# Minibinder variants against a bacterial VapC family toxin

The target is a bacterial VapC family toxin of a type II toxin-antitoxin system.

Target sequence: MKKYLLDTNTIIYALNKGFKFPNNEYLVSIITEIELFSYSNLTKKDEESLELALSKFQSIELTSNIKEETIKTRRKSKIKLPDSIIVATAIVQNATLVTSDKQLINSQIVETISLEQL

Starting binder sequence: QESVRERLAEILREGYGESLAFKYLEYQLENRSDEEVLDSAQIFLAYIKDGSERRVLKRFIRALERFIREQ

Predicted structure:
């Protein structure tokens, strides 16, 4: 089984299309969880849907190792802080980043695939 | 710039419904670059099938593209 880190947009795309995830190990950063729940106009139904989707994924804390890797990523690229944490989490966890973000794909800092390539 | 972003947010609110896409785009508008928001909107347009939602999203995309060009 392969490890995949899902970014925020990928989770929203998957929910919108009813994507059925193949049997692999799926990770999310704590930063992605914070972002998904930060919008104040979420209804109870929205929150329940997000909680159900996230229950299928392993949440990865912002550890010292991820902090250090984030700093390296920021120094060698123009990637903004939230995305640098996502990239660094994928590196530290030896995970492929599932993303459609062209900046992250083109950076080639970590291996990426699209949701459709799963 | 602030008034343009509020107009963009108003467009997104017209699309509110079952999907989280419009709420999330509104969040991104305040927290991500305009180019990132545009990319997300284009990707959501590929997946949204409801005609009313598609019309709103297309209006948002056109308005955001114009705003980006005028920067």
């Amino acid at each position: 089984m392969k490890k995949y880190l899902l970014d925020t947009n990928t989770i929203i795309y998957a929910l919108n299309k009813g994507f059925k995830f193949p049997n692999n190990e799926y990770l999310v950063s704590i930063i992605t969880e914070i972002e998904l729940f930060s919008y104040s106009n979420l209804t109870k139904k929205d929150e329940e849907s997000l909680e159900l989707a996230l229950s299928k994924f392993q949440s990865i804390e912002l550890t010292s190792n991820i902090k250090e890797e984030t700093i390296k990523t920021r120094r060698k690229s123009k990637i903004k802080l939230p995305d640098s944490i996502i990239v660094a989490t994928a590196i530290v966890q030896n995970a492929t980043l599932v993303t459609s973000d062209k900046q992250l794909i083109n950076s080639q800092i970590v291996e990426t695939i699209s949701l459709e390539q799963l | 710039q602030e008034s343009v972003r509020e107009r963009l947010a108003e467009i997104l609110r017209e699309g509110y419904g079952e999907s989280l896409a419009f709420k999330y785009l509104e969040y991104q508008l305040e927290n991500r670059s305009d180019e990132e928001v545009l990319d997300s909107a284009q990707i959501f347009l590929a997946y949204i099938k409801d005609g009313s939602e598609r019309r709103v999203l297309k209006r948002f995309i056109r308005a955001l593209e114009r705003f980006i060009r005028e920067q």

All structures and all effects on binding described here are computed predictions, not measurements.

## Helices 2 and 3 and the loop between them

Carrying A21G/F44E, the binder is predicted to bind about as well as the starting design, which remains the running best. Position 21, in helix 2, only grazes target I12 and N16 as either residue. In helix 3, F44 rests against target I12, whereas E44 hydrogen-bonds to target N16, and binder S19 loses its own bond to N16. These polar and nonpolar exchanges may roughly cancel.

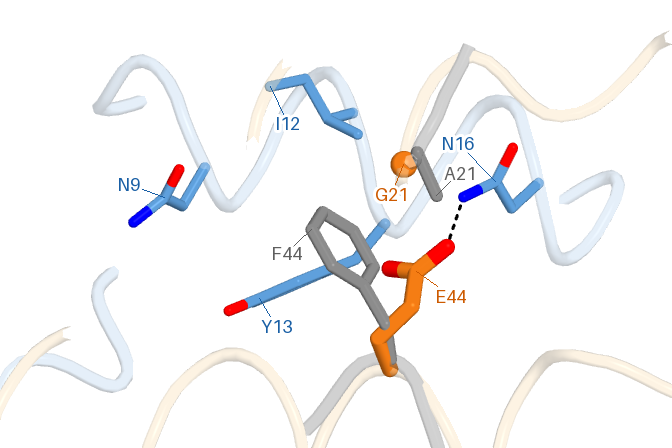
A21G/F44E near target I12 and N16, with old side chains in gray, new ones in orange and target residues in blue. Each close-up shows one of several predicted models, with close polar atoms joined by dashes; the text goes by what most predictions agree on, which may be fewer bonds.

The Y24R/R32Y variant's affinity is estimated to be far higher than that of the running best, and both changes are carried forward. In helix 2, Y24 lies against target T8, I12 and E35. R24 still covers T8 and I12, reaches Y39, and adds a hydrogen bond to N9 and a salt bridge to E35. In the loop, R32 gives up salt bridges to target E35 and D83, and Y32 hydrogen-bonds to E35. Arginine plausibly suits position 24 because its long stem packs while its tip pairs with polar groups, although the two changes share the result.

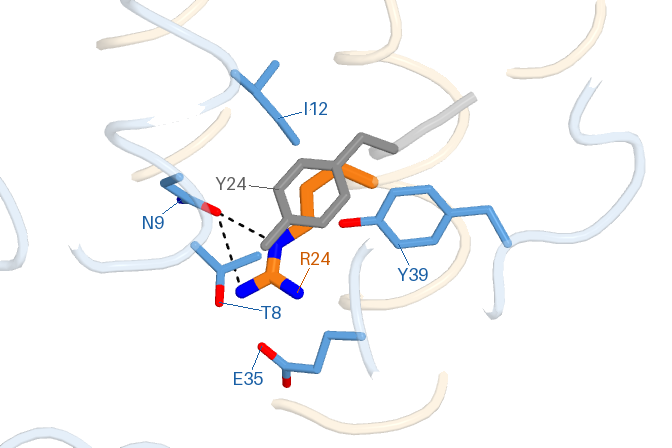
Y24R with target T8, N9, I12, E35 and Y39.

If E36D/S40D is made in helix 3, binding is likely to be better, and this variant becomes the running best. E36 sits close to the like charge of target D83, while the shorter D36 forms a salt bridge with target K80. D40 keeps the hydrogen bond that S40 makes to target N9. Relief of repulsion is a reasonable explanation, though neither change is isolated.

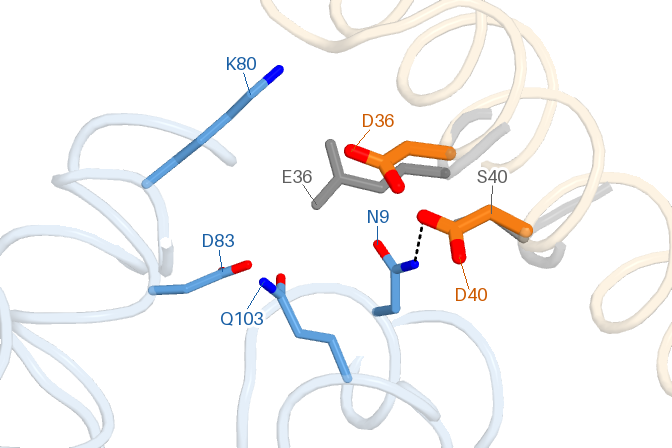
E36D/S40D with target N9, K80 and D83.

The binder is altered by F44L/Y47W in helix 3. Its predicted grip is thereby greatly loosened, and the changes are dropped. F44 spans target N9, I12 and Y13, but the smaller L44 reaches only Y13. Y47 lies against target Y13 and K17 and hydrogen-bonds to E116. W47 touches K17, L115 and E116, but loses both Y13 and the hydrogen bond, suggesting that extra bulk is a poor substitute for tyrosine's ring and hydroxyl.

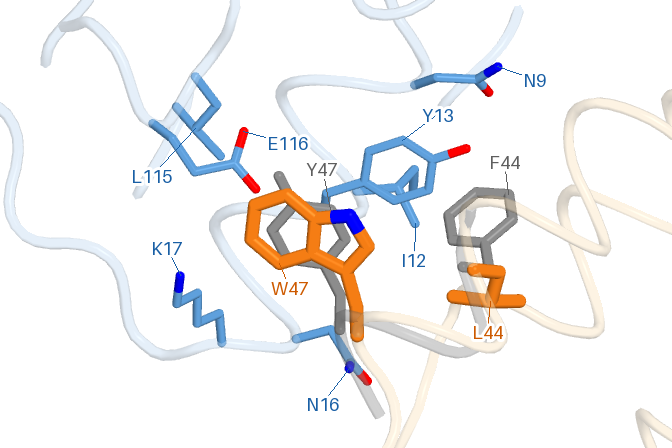
F44L/Y47W with target N9, I12, Y13, K17, L115 and E116.

What is modeled next is R24Y/S33Q, and it appears to impair binding severely. The complex can no longer be placed with confidence, so the new contacts are unknown. Loop residue S33 only brushes target K80, whereas R24 bonds to target N9 and E35. With Y32 already present, reverting position 24 leaves E35 with neither arginine as a partner, which may be the larger cost.

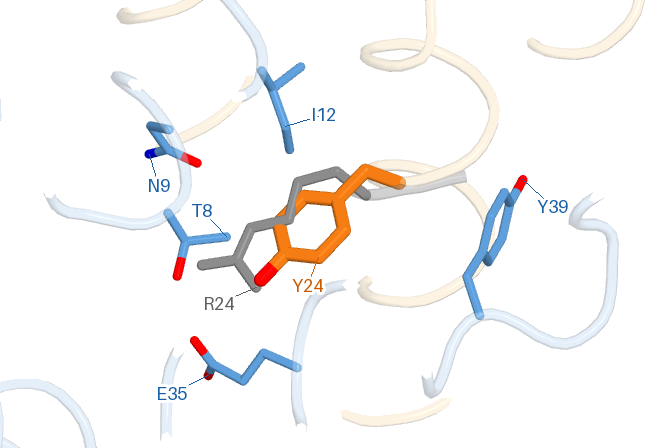
R24Y with target T8, N9, I12, E35 and Y39.

## The loop before helix 2 and the two contact helices

Carrying Y16E/Y47K, the binder is probably weaker than the running best. Loop residue Y16 rests on target N41, while E16 finds no lasting partner. K47 stays against target Y13 and replaces the hydrogen bond to E116 with a salt bridge, but loses K17. Complementary charge at position 47 seems insufficient to offset the combined losses.

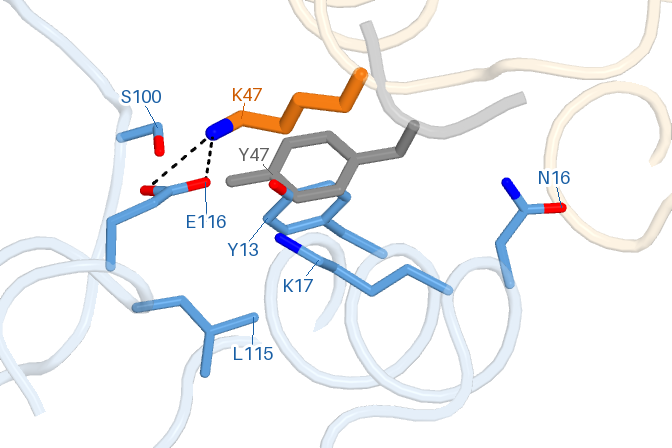
Y47K with target Y13, K17 and E116.

With Y16F/E18H in the same loop, the binder is predicted to bind worse than the running best. F16 makes only glancing contact with target N41, where Y16 packs. E18 forms a salt bridge with target K45, whereas H18, likely uncharged, merely skims D46. Farther away, the bonds from binder Y32 to target E35 and from binder D36 to target K80 also disappear, so the cost may not be purely local.

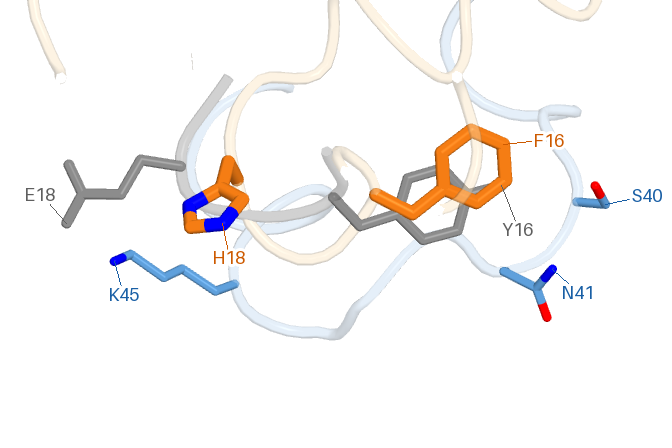
Y16F/E18H with target S40, N41 and K45.

The affinity of the helix 2 variant K23Y/Y27L is estimated to be much lower than that of the running best. Y23 preserves the contacts of K23 with target Y39 and N41, including a hydrogen bond to the N41 backbone, and adds L42. It cannot, however, replace the salt bridge to target D46. L27 keeps the contact of Y27 with target Y39 but loses E35. Binder E18, Y32 and D36 also lose polar links, and the added packing apparently cannot compensate.

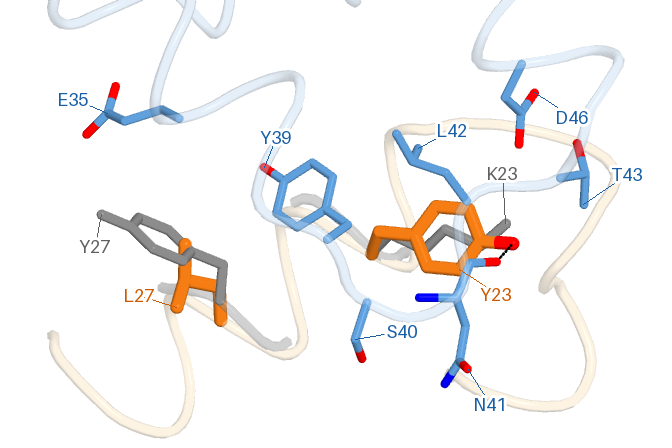
K23Y/Y27L with target E35, Y39, N41, L42 and D46.

If R24Y/I43R is made, binding is likely to be far poorer, and no reliable arrangement of the complex emerges. Position 24 again loses the arginine that engages target N9 and E35. In helix 3, a long, charged side chain replaces I43, which lies against target Y13 and S100. Either change could contribute.

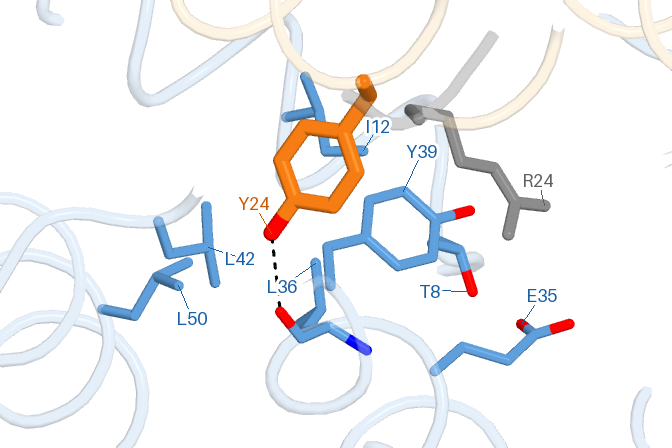
R24Y with target T8, I12, E35 and Y39.

The binder is altered by S19N/R24Y. Its modeled grip is thereby sharply weakened, and its position on the target is again uncertain. Loop residue S19 hydrogen-bonds to target N16, but whether N19 could do so is unknown. R24Y gives the same result with three different companion changes, which strongly suggests that R24 matters once Y32 is in place.

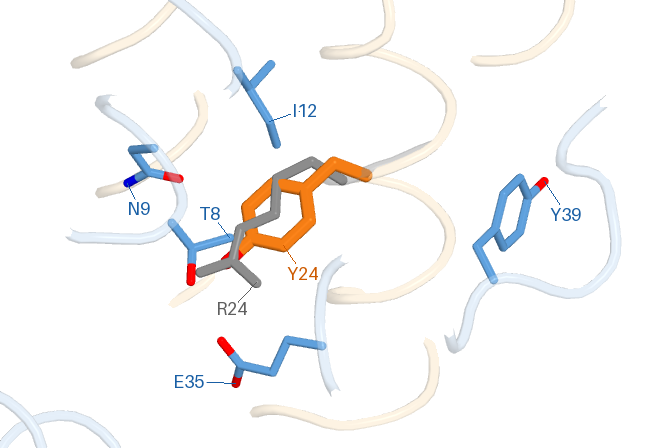
R24Y beside target T8, N9, I12, E35 and Y39.

## Helix 3 and its surroundings

The modeled pair D36Q/D40N appears to enhance binding, and this variant becomes the running best. Q36 trades the salt bridge from D36 to target K80 for a hydrogen bond to target Q103. N40 keeps the bond from D40 to target N9 and adds one to Y13. Amides can both donate and accept hydrogen bonds, and removing two negative charges may also help near target D83 and D101. The K80 salt bridge is evidently dispensable.

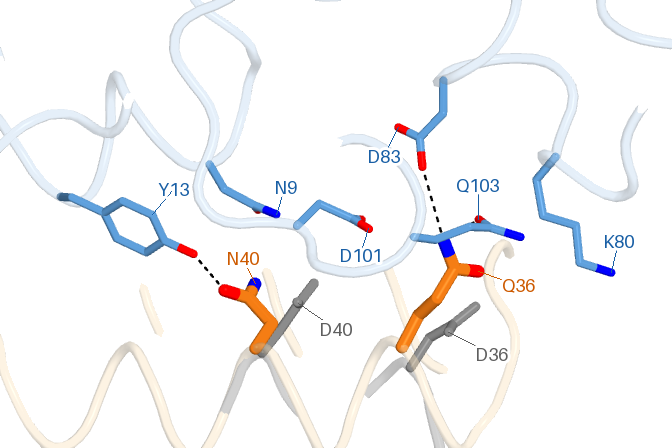
D36Q/D40N with target N9, Y13, K80, D83, D101 and Q103.

Carrying I43N/Y47E, the binder is probably much weaker than the running best. I43 packs against target Y13, while the polar N43 hardly reaches Y13 or S100. E47 touches and hydrogen-bonds to Y13, but loses the contact of Y47 with target K17 and puts a negative charge beside E116, formerly a hydrogen-bond partner. Binder D39 gains contacts with target K102 but also approaches the like charge of D101. Repulsion and reduced packing may both contribute.

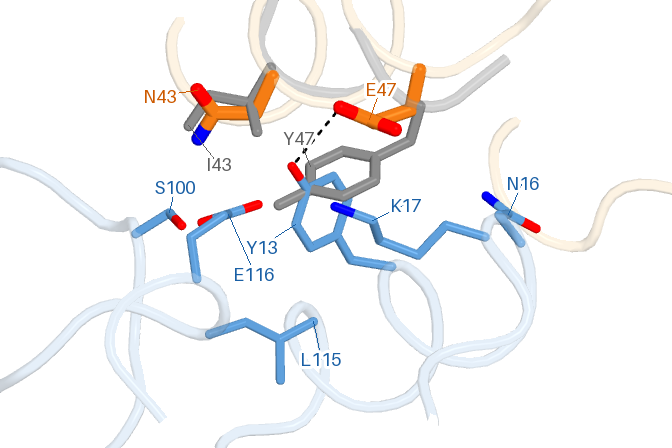
I43N/Y47E with target Y13, K17, S100 and E116.

## Loops and helices across the binding face

With Y16E/G51P, the binder is expected to bind like the running best, which is retained. E16 again loses the contact of Y16 with target N41, and position 51, in helix 4, has no steady target contact as either residue. Elsewhere, binder K49 gains contacts with target K17, while binder S19, K23 and Y27 each lose an interaction. Y16 thus seems replaceable here, hinting that Y47K contributes to the weaker Y16E/Y47K prediction.

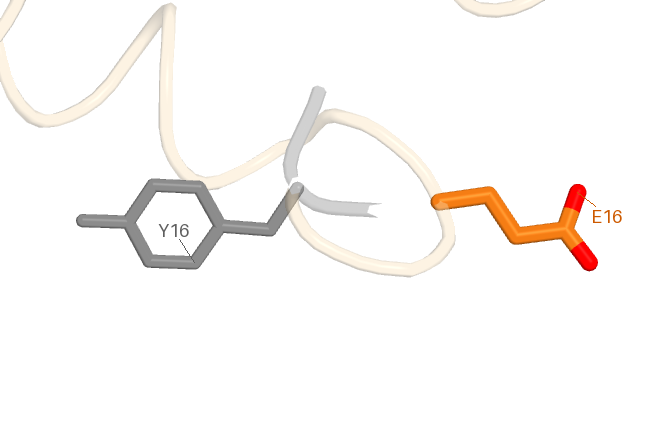
Y16E, with the earlier binder overlaid on the new pose and no target residue near enough to draw.

The L20K/Y32I variant's affinity is estimated to be far below that of the running best, and its docking is unresolved. L20, in helix 2, nestles against target I12, D46 and L50, a largely nonpolar site where lysine's charge may be hard to accommodate. Y32 now lies against target P82 and D83 and hydrogen-bonds to E35, a bond isoleucine cannot make. The two effects cannot be separated.

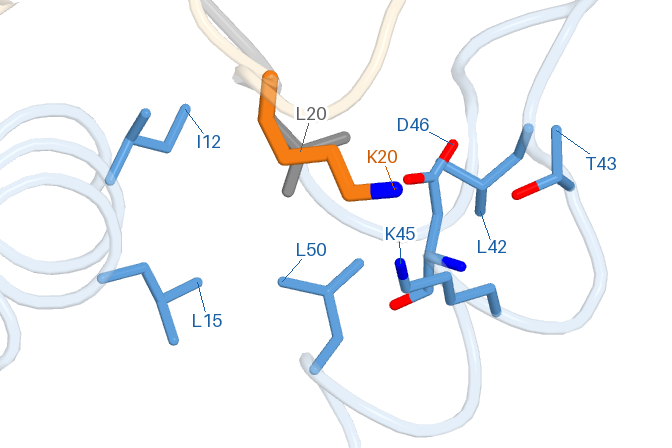
L20K overlaid on the earlier design's pose, with target I12, L15, D46 and L50.

If Q28N/Y47E is made, binding is likely to be much poorer. Q28, in helix 2, only grazes target N9, and the shorter N28 makes no steady contact. E47 again bonds to target Y13, loses K17 and sits close to the like charge of E116. Since Q28 has little contact to lose and both Y47E variants fare alike, glutamate at 47 is the likelier cause.

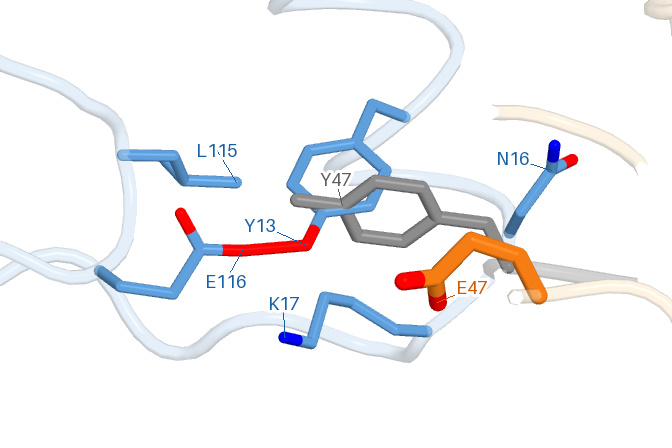
Y47E with target Y13, K17 and E116.

What is modeled here is E18V/A21R, and it appears to impair binding greatly, leaving no dependable pose. Valine cannot maintain the salt bridge from E18 to target K45. A21 lightly touches target I12 and N16, where a much larger arginine might crowd the interface. Without contacts for the variant, both explanations remain tentative.

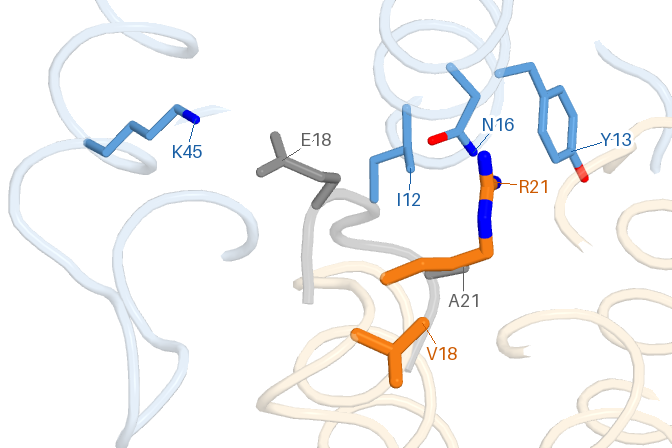
E18V/A21R overlaid on the earlier design's pose, with target I12, N16 and K45.

## The overall best design

The overall best carries Y24R/R32Y/E36Q/S40N relative to the start. It has a confidently modeled interface and is predicted to bind far better than the starting design.

Final binder sequence: QESVRERLAEILREGYGESLAFKRLEYQLENYSDEQVLDNAQIFLAYIKDGSERRVLKRFIRALERFIREQ

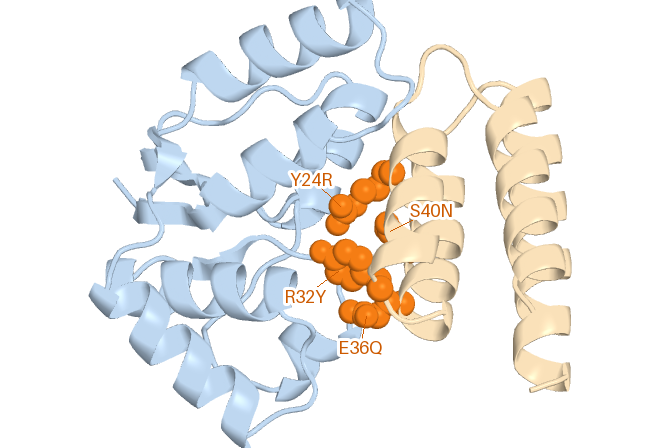
The final complex, with the target in pale blue, the binder in pale orange and side chains that differ from the start as orange spheres.

## What the target wants from a binder

The predictions favor arginine at binder position 24, where it packs against target T8, I12 and Y39 and bonds to N9 and E35, together with tyrosine at 32 as another partner for E35. In helix 3 they favor neutral amides, with Q36 reaching target Q103 and N40 bridging target N9 and Y13.

They also favor retaining binder E18 opposite target K45 and binder K23 opposite target D46. Packing comes from binder L20 against target I12 and L50, binder Y27 against target E35 and Y39, and binder I43 and F44 against target Y13. Binder Y47 combines packing with a hydrogen bond to target E116. Because every variant changes two residues, these individual preferences are inferences, and positions 16 and 44 each tolerate glutamate in one context.

The predictions argue most consistently against reverting R24 to tyrosine while Y32 is present, and against an acidic side chain at 47, beside target E116. More tentatively, they disfavor lysine or tryptophan at 47, acidic residues near target D83, a charge at 20 and a bulky side chain at 21.